Q: The target is a STAS domain-containing protein from Rhodospirillales, possibly just one domain of it: MDYAFTTIEGCDGILLSGRCTYEDGTRFHDMLRDWDFAASPKVPIDLRFVTFIDSAAIGMMFILANRCREAGGHIIASGAAPHILRALRRAALDRYMEFR

The starting design is a 94-residue minibinder: SSSSSEEEEEEEIEELLEELQQVFFEIAEIAMNFEVKGGKISLKKAKKKLKKKSKKFKKLSKKVEKYDDEDLEDLADILEDFINSFQKQLEKQQ

Here is the predicted structure of the unmutated complex.
Amino acid sequence: MDYAFTTIEGCDGILLSGRCTYEDGTRFHDMLRDWDFAASPKVPIDLRFVTFIDSAAIGMMFILANRCREAGGHIIASGAAPHILRALRRAALDRYMEFR
Amino acid sequence: SSSSSEEEEEEEIEELLEELQQVFFEIAEIAMNFEVKGGKISLKKAKKKLKKKSKKFKKLSKKVEKYDDEDLEDLADILEDFINSFQKQLEKQQ
């Protein structure tokens, strides 16, 4: 999994790419450490280039969502391929983030 | 919406969904802290924490069986898969 901090529709956001799996724990931790949750009430996340997600990576999405909520913000996740979106919805992540 | 007993069941399902998601979040934190370079928690501590959360999951899973709800079943299945996968990873580290 790779991540980049970039501009999405005029806001600072996060681009995720590749396979998101249990092996990416350090990269997820680094992303969470480096993102300033307090600076932005909206966190756009671009999922267009995510090709695979496992149950551990779904758990990491829960961590991300909880950190956003603790800071008073919310996530707008966009562009997920159908199989990625299905996995995220089966975990009921739509209760914690908006999917576009 | 319909009768008040259906509203009570829907509230119970929502509460159970939230409890399962909280356990999912807690286990994900254990896994991330164990896998972080430089390790925030030891193998022994990770196993102990996972055992405690697995026990909490098992209690919640029994409640899931009382409701015929696809969202509860889906989330419980995903969380069980995560727990089993993480247990296998911890066993490989011995």
């Amino acid at each position: 999994m790779d991540y980049a901090f970039t501009t999405i529709e005029g806001c600072d956001g996060i681009l995720l790419s590749g396979r998101c799996t249990y092996e990416d724990g350090t990269r997820f931790h680094d992303m969470l450490r480096d993102w300033d949750f307090a600076a932005s009430p909206k966190v756009p996340i671009d999922l267009r280039f995510v090709t695979f997600i496992d149950s551990a990576a779904i758990g990491m999405m829960f961590i991300l969502a909880n950190r956003c909520r603790e800071a008073g913000g919310h996530i707008i996740a966009s562009g997920a391929a159908p199989h990625i979106l299905r996995a995220l919805r089966r975990a009921a992540l739509d209760r914690y983030m908006e999917f576009r | 919406s319909s009768s008040s007993s259906e509203e009570e069941e829907e509230e119970e399902i929502e509460e159970l969904l939230e409890e399962l998601q909280q356990v999912f979040f807690e286990i994900a934190e254990i896994a991330m802290n164990f896998e972080v370079k430089g390790g925030k928690i030891s193998l022994k501590k990770a196993k102990k924490k996972l055992k405690k959360k697995s026990k909490k999951f098992k209690k919640l899973s029994k409640k899931v069986e009382k409701y015929d709800d696809e969202d509860l079943e889906d989330l419980a299945d995903i969380l069980e898969d995560f727990i089993n996968s993480f247990q296998k990873q911890l066993e490989k580290q011995q």

Where do they meet?

A: Mostly on the target's helices. A largely nonpolar patch around Ile58, Gly59, Phe62 and Ile63 is flanked by Thr26 and His29, and by Arg90, Ala91 and Arg95. The binder covers it with helix 1, helix 3 and a loop. All structures and binding outcomes here are computed, not measured. Each design is built from and compared with the best design so far, and its swaps carry forward only if it comes out ahead.

Q: What does p.Phe24Gln + p.Val36His do to the binder?

A: The modelled interaction gets much weaker. Binder Phe24, in helix 1, normally lies against target Ile58, Gly59 and Phe62, and loop residue Val36 against target His29. The variant has no reliable placement, but polar glutamine is plausibly a poor substitute for a ring on that nonpolar patch.

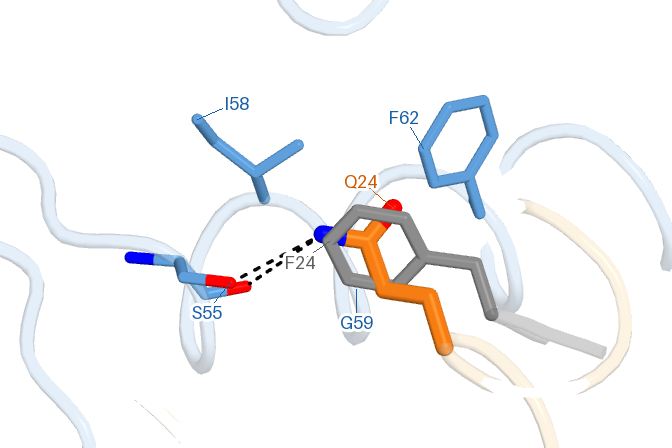
The p.Phe24Gln swap by target Ile58, Gly59 and Phe62, with the old side chain gray, the new one orange and target residues blue. Each close-up shows one of several predicted models, with close polar atoms joined by dashes; the description keeps to bonds found in a majority of the models.

Q: And p.Ala28Met + p.Asp74Tyr?

A: These are expected to hurt badly. Binder Ala28 sits against target Gly59 and Ile63, where methionine may not fit. In helix 3, tyrosine cannot reproduce Asp74's salt bridge to target Arg90. Either could explain why no dependable pose emerges.

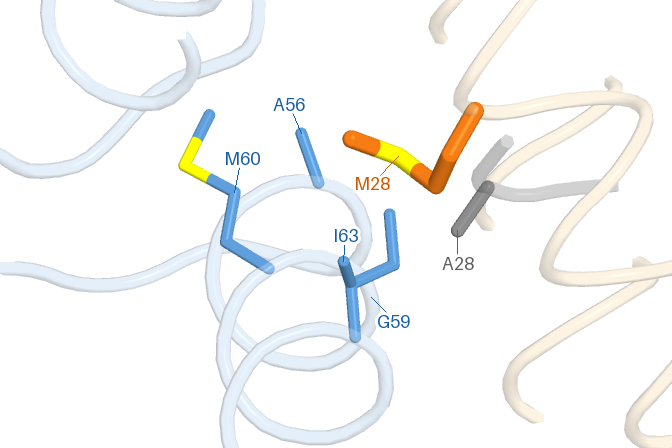
The p.Ala28Met swap near target Gly59, Met60 and Ile63.

Q: What about p.Leu75Lys + p.Gln89Arg, both in helix 3?

A: Predicted binding falls sharply. Binder Leu75's nonpolar contact with target Ala91 becomes a backbone hydrogen bond from lysine, while Arg89 stays against target Tyr22. Binder Glu29 gains a salt bridge to target Arg67, but Glu18 loses its bridge to Arg95, and Gln21 its bonds to the Ala91 and Ala92 backbone. Lysine may be unsettling this arginine-rich edge.

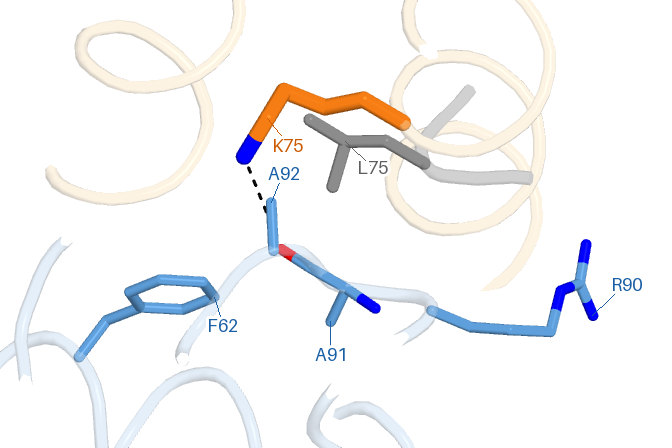
The p.Leu75Lys swap among target Phe62, Arg90, Ala91 and Ala92.

Q: How does p.Lys40Leu + p.Gln89Met fare?

A: The modelled interaction weakens. Lys40, in the binder's loop, hydrogen-bonds to target His29, whereas leucine makes no lasting contact. Met89 still touches target Tyr22, and binder Gln21 loses its bond to target Arg95. The missing polar links may account for the drop.

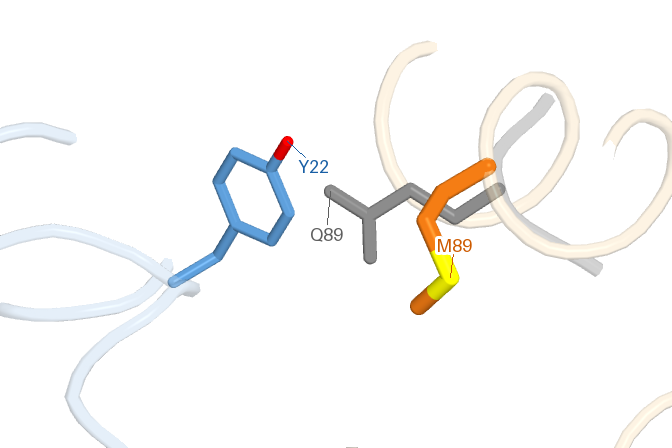
The p.Gln89Met swap beside target Tyr22.

Q: What happens with p.Gln21Arg + p.Glu29His in helix 1?

A: This pair is expected to hurt. Binder Gln21 hydrogen-bonds to target Arg95 and the backbone of Ala91 and Ala92. Arginine keeps its contact with target Phe62 and Tyr96 but drops those bonds and brings positive charge near Arg95, suggesting repulsion. Binder Glu18's salt bridge goes too, while position 29 still touches target Ile63.

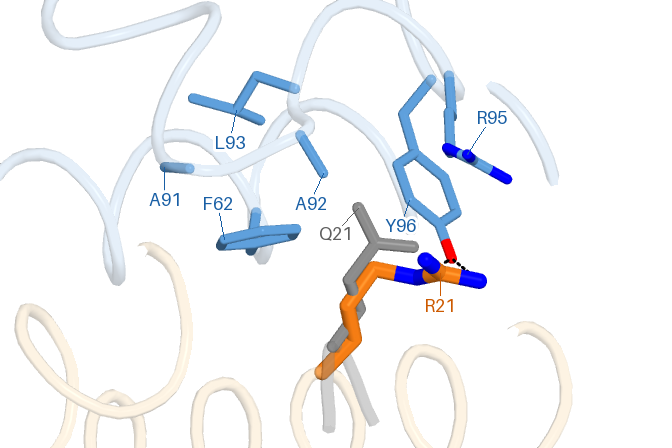
The p.Gln21Arg swap near target Phe62, Arg95 and Tyr96.

Q: Next, p.Glu18His + p.Val36Gly?

A: The computed interaction is far weaker. Binder His18 only grazes target Tyr96 instead of bridging to Arg95, and Gly36 gives up target His29, merely brushing Thr26. Binder Gln21 loses its bonds to target Ala91 and Arg95. New contacts from binder Leu17 to target Arg95 and from Glu29 to Arg67 apparently do not compensate.

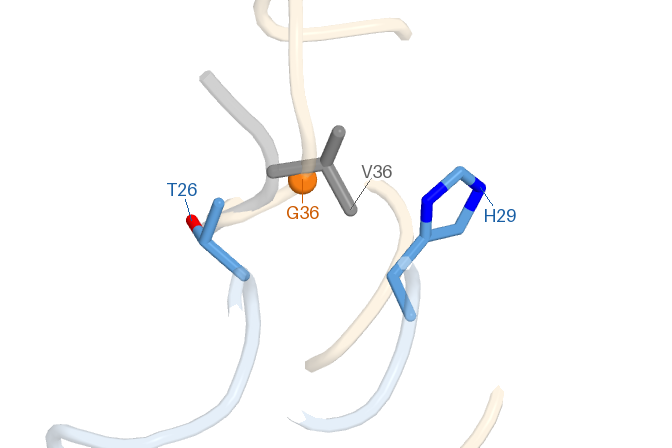
The p.Val36Gly swap beside target Thr26 and His29.

Q: And p.Gln21Lys + p.Glu35Asp?

A: A large loss is predicted, and the binder's position becomes uncertain. Lysine at 21, like arginine, could be repelled by target Arg95. Binder Glu35, at the end of helix 1, makes a backbone hydrogen bond with target Thr26; aspartate favors helices less and might disturb it.

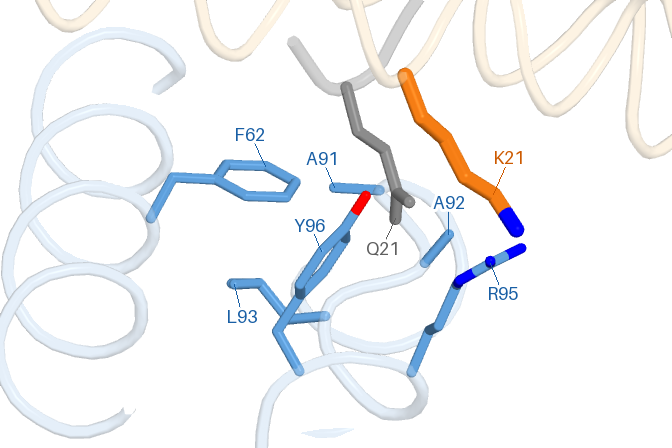
The p.Gln21Lys swap near target Ala91, Ala92 and Arg95.

Q: What comes of p.Phe24Ser + p.Phe25Gly?

A: Modelled binding gets much weaker, with no trustworthy pose. Together the binder's rings cover target Ile58, Gly59, Phe62, Ile63 and Asn66. Removing both probably leaves that surface exposed, and glycine may also loosen helix 1.

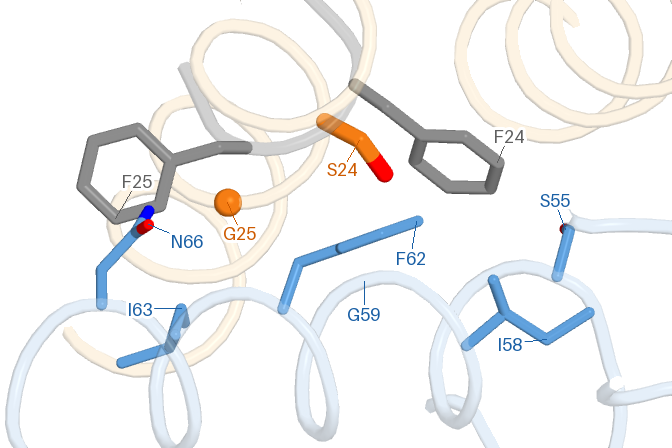
The p.Phe24Ser + p.Phe25Gly swaps by target Ile58, Gly59, Phe62 and Ile63.

Q: How about p.Glu18Thr + p.Phe82Tyr?

A: The modelled interaction gets stronger, making this the best design so far. Binder Thr18 replaces the salt bridge to target Arg95 with a hydrogen bond. Tyr82, in helix 3, rests against target Ser55 and Ala56 as phenylalanine does. Its hydroxyl may suit that partly polar spot, but these contacts do not explain the gain or show which swap provides it.

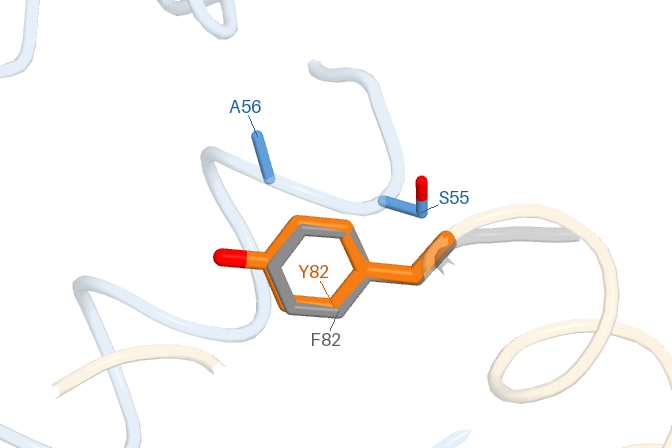
The p.Phe82Tyr swap beside target Ser55 and Ala56.

Q: With those kept, what does p.Leu17Val + p.Ala28Lys do?

A: It is expected to hurt severely, leaving no reliable pose. Binder Leu17 leans on target Arg95, which valine may not reach. Lysine at 28, like methionine, is probably too long for the space by target Gly59 and Ile63, and it adds a charge.

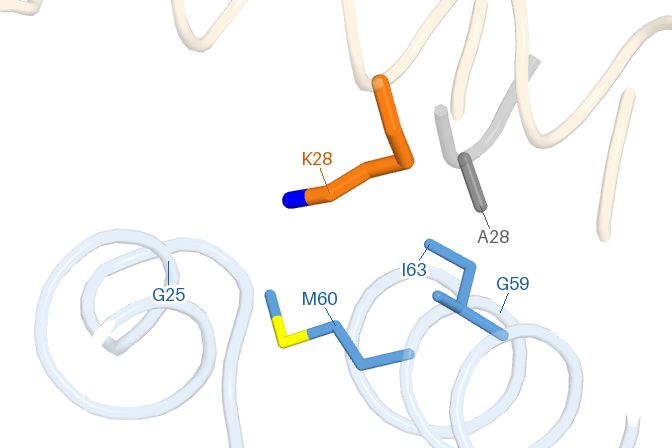
The p.Ala28Lys swap near target Gly59, Met60 and Ile63.

Q: And p.Thr18Val + p.Leu75Phe?

A: Predicted binding drops steeply, and the placement is again doubtful. Valine lacks the hydroxyl that lets binder Thr18 bond to target Arg95. Phenylalanine may be too bulky where binder Leu75 meets target Ala91.

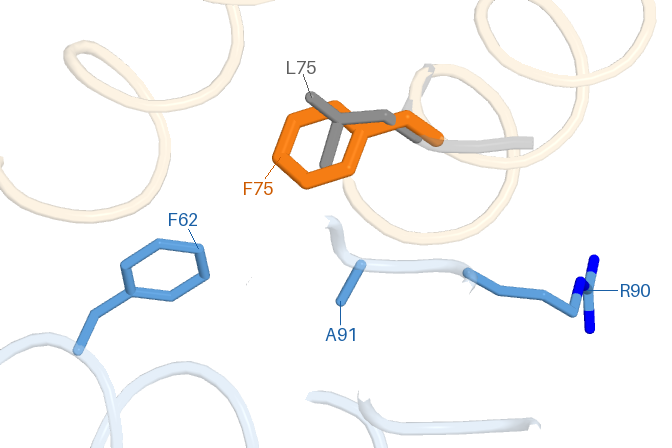
The p.Leu75Phe swap among target Phe62, Arg90 and Ala91.

Q: What about p.Glu35His + p.Tyr82Arg?

A: The modelled interaction becomes far weaker, with no settled arrangement. Binder Glu35's backbone bond with target Thr26 may be disturbed. Arginine at 82 also puts a flexible, charged chain where a ring covers target Ser55 and Ala56, probably a poorer match.

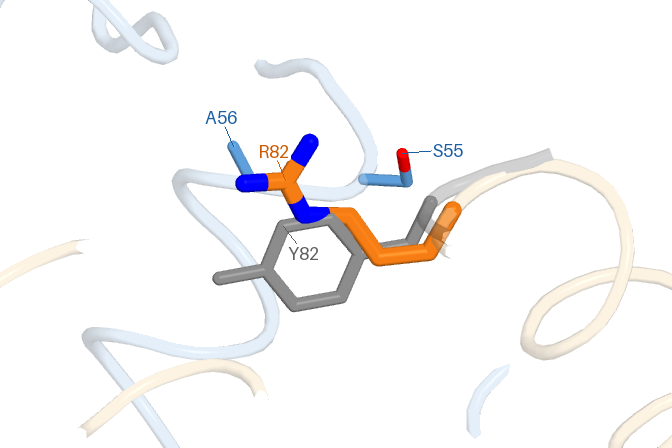
The p.Tyr82Arg swap beside target Ser55 and Ala56.

Q: How does p.Leu17Phe + p.Phe25Ser turn out?

A: It is expected to help, and becomes the best design so far. Binder Phe17 keeps leucine's contact with target Arg95 and adds Ala92, plus a backbone hydrogen bond with Tyr96. Ser25 gives up target Ile63 but still touches Phe62 and now hydrogen-bonds to Asn66. Binder Thr18 and Gln21 lose their bonds to target Arg95, and Gln21 its bond to Ala91, so these seem dispensable here. Neither swap can be credited alone.

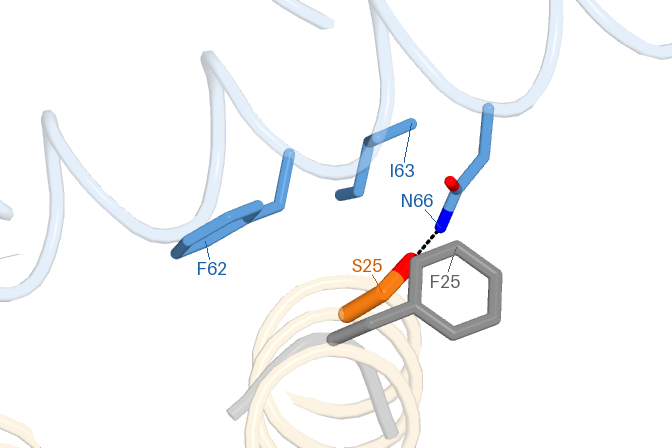
The p.Phe25Ser swap by target Phe62, Ile63 and Asn66.

Q: Building on that, p.Phe24Ala + p.Tyr82Ser?

A: Computed binding weakens greatly, and the pose is unreliable. The binder loses the ring over target Ile58, Gly59 and Phe62 and the ring over Ser55 and Ala56. Such small replacements probably leave gaps.

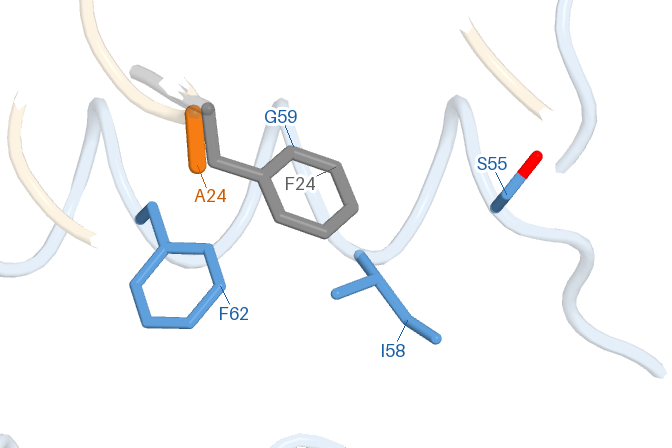
The p.Phe24Ala swap by target Ile58, Gly59 and Phe62, with the variant laid onto the earlier design's pose.

Q: And p.Met32Leu + p.Gln89Lys?

A: These are predicted to hurt a great deal. Met32, in binder helix 1, nestles against target Phe28, His29 and Leu32. Leucine keeps Phe28 but trades the others for target Gly25 and Ile63, suggesting that a branched chain fits differently. Binder Lys89 still touches target Tyr22.

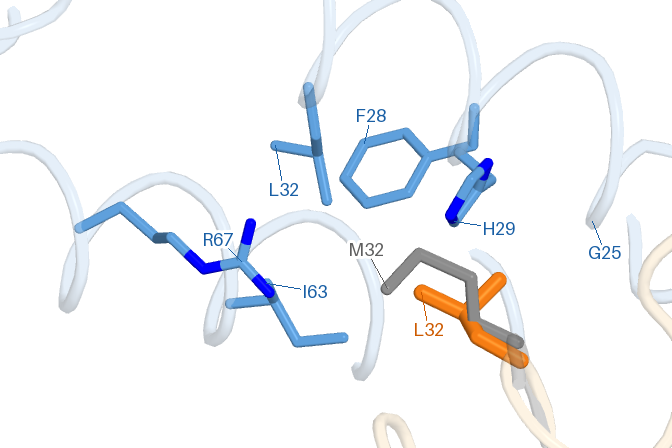
The p.Met32Leu swap among target Phe28, His29, Leu32 and Ile63.

Q: What does p.Glu6Thr + p.Lys37Pro give?

A: A weaker modelled interaction. Binder position 6, early in helix 1, has no persistent target contact either way. In the loop, Pro37 sits against target Thr26, which lysine hardly reaches. The contacts do not explain the loss, though proline may constrain the loop.

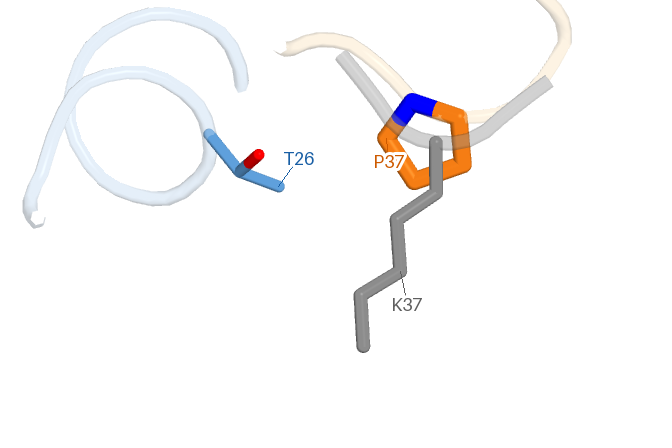
The p.Lys37Pro swap beside target Thr26.

Q: And p.Lys37Pro + p.Gln89Lys?

A: The predicted loss is large. Binder Pro37 again meets target Thr26, and Lys89 stays on Tyr22. Binder Thr18 gains a backbone bond with target Tyr96 and Ser25 reaches Ile63, but Glu35 loses its backbone bond with Thr26. Proline fares worse with this partner, hinting that lysine at 89 carries its own cost.

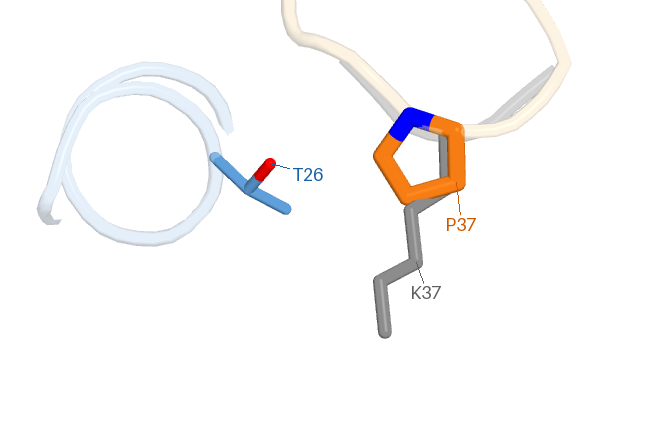
The p.Lys37Pro swap next to target Thr26.

Q: What about p.Ser25Arg + p.Met32Leu?

A: Modelled binding weakens. Binder Arg25 stretches across target Phe62, Ile63 and Asn66 but lacks serine's hydrogen bond to Asn66. Leucine at binder position 32 again shifts toward target Gly25 and Ile63. Either change could be responsible.

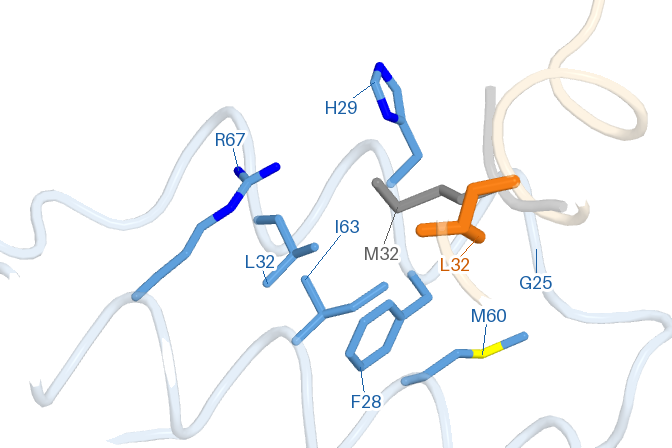
The p.Met32Leu swap near target Gly25, Phe28 and Ile63.

Q: And p.Met32Leu + p.Asp74Glu?

A: This is expected to hurt substantially. Binder Glu74 preserves the contact and salt bridge with target Arg90, while the leucine again leaves target His29 and Leu32. That recurring shift makes leucine the likelier cause, though it never appears alone.

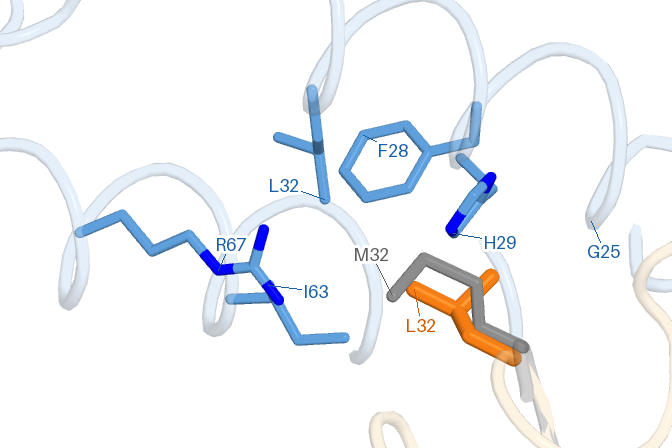
The p.Met32Leu swap by target Phe28, His29 and Leu32.

Q: Which design is best overall?

A: The one carrying p.Leu17Phe + p.Glu18Thr + p.Phe25Ser + p.Phe82Tyr. It has a confidently modelled interface and is predicted to bind far better than the start.

Its sequence is: SSSSSEEEEEEEIEELFTELQQVFSEIAEIAMNFEVKGGKISLKKAKKKLKKKSKKFKKLSKKVEKYDDEDLEDLADILEDYINSFQKQLEKQQ

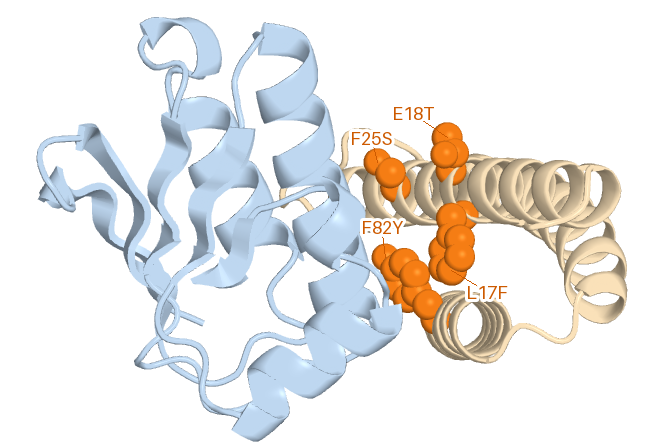
The final complex, with the target pale blue, the binder pale orange and side chains that differ from the start as orange spheres.

Q: So what does this target want from a binder?

A: The predictions favor a shape-matched nonpolar core, although paired swaps make each preference an inference. The binder should have a ring at 24 over target Ile58, Gly59 and Phe62, a small residue at 28, and flexible methionine at 32 against target Phe28, His29 and Leu32. Helix 3 supplies aliphatic Leu75 and Ile78 near target Ala91, and a ring at 82 over Ser55 and Ala56.

Around that core, the favored design puts phenylalanine at 17 against target Ala92 and Arg95, with neutral Gln21 and Ser25 hydrogen-bonding to target Asn66. Binder Glu14, Glu29 and Asp74 pair with target Arg95, Arg67 and Arg90, respectively. Binder Glu35, Val36 and Lys40 hold the edge at target Thr26 and His29, while Gln89 meets Tyr22.

The predictions argue against shrinking binder position 24, enlarging 28, putting leucine at 32 or proline at 37, and placing positive charge at 21, 75, 82 or 89.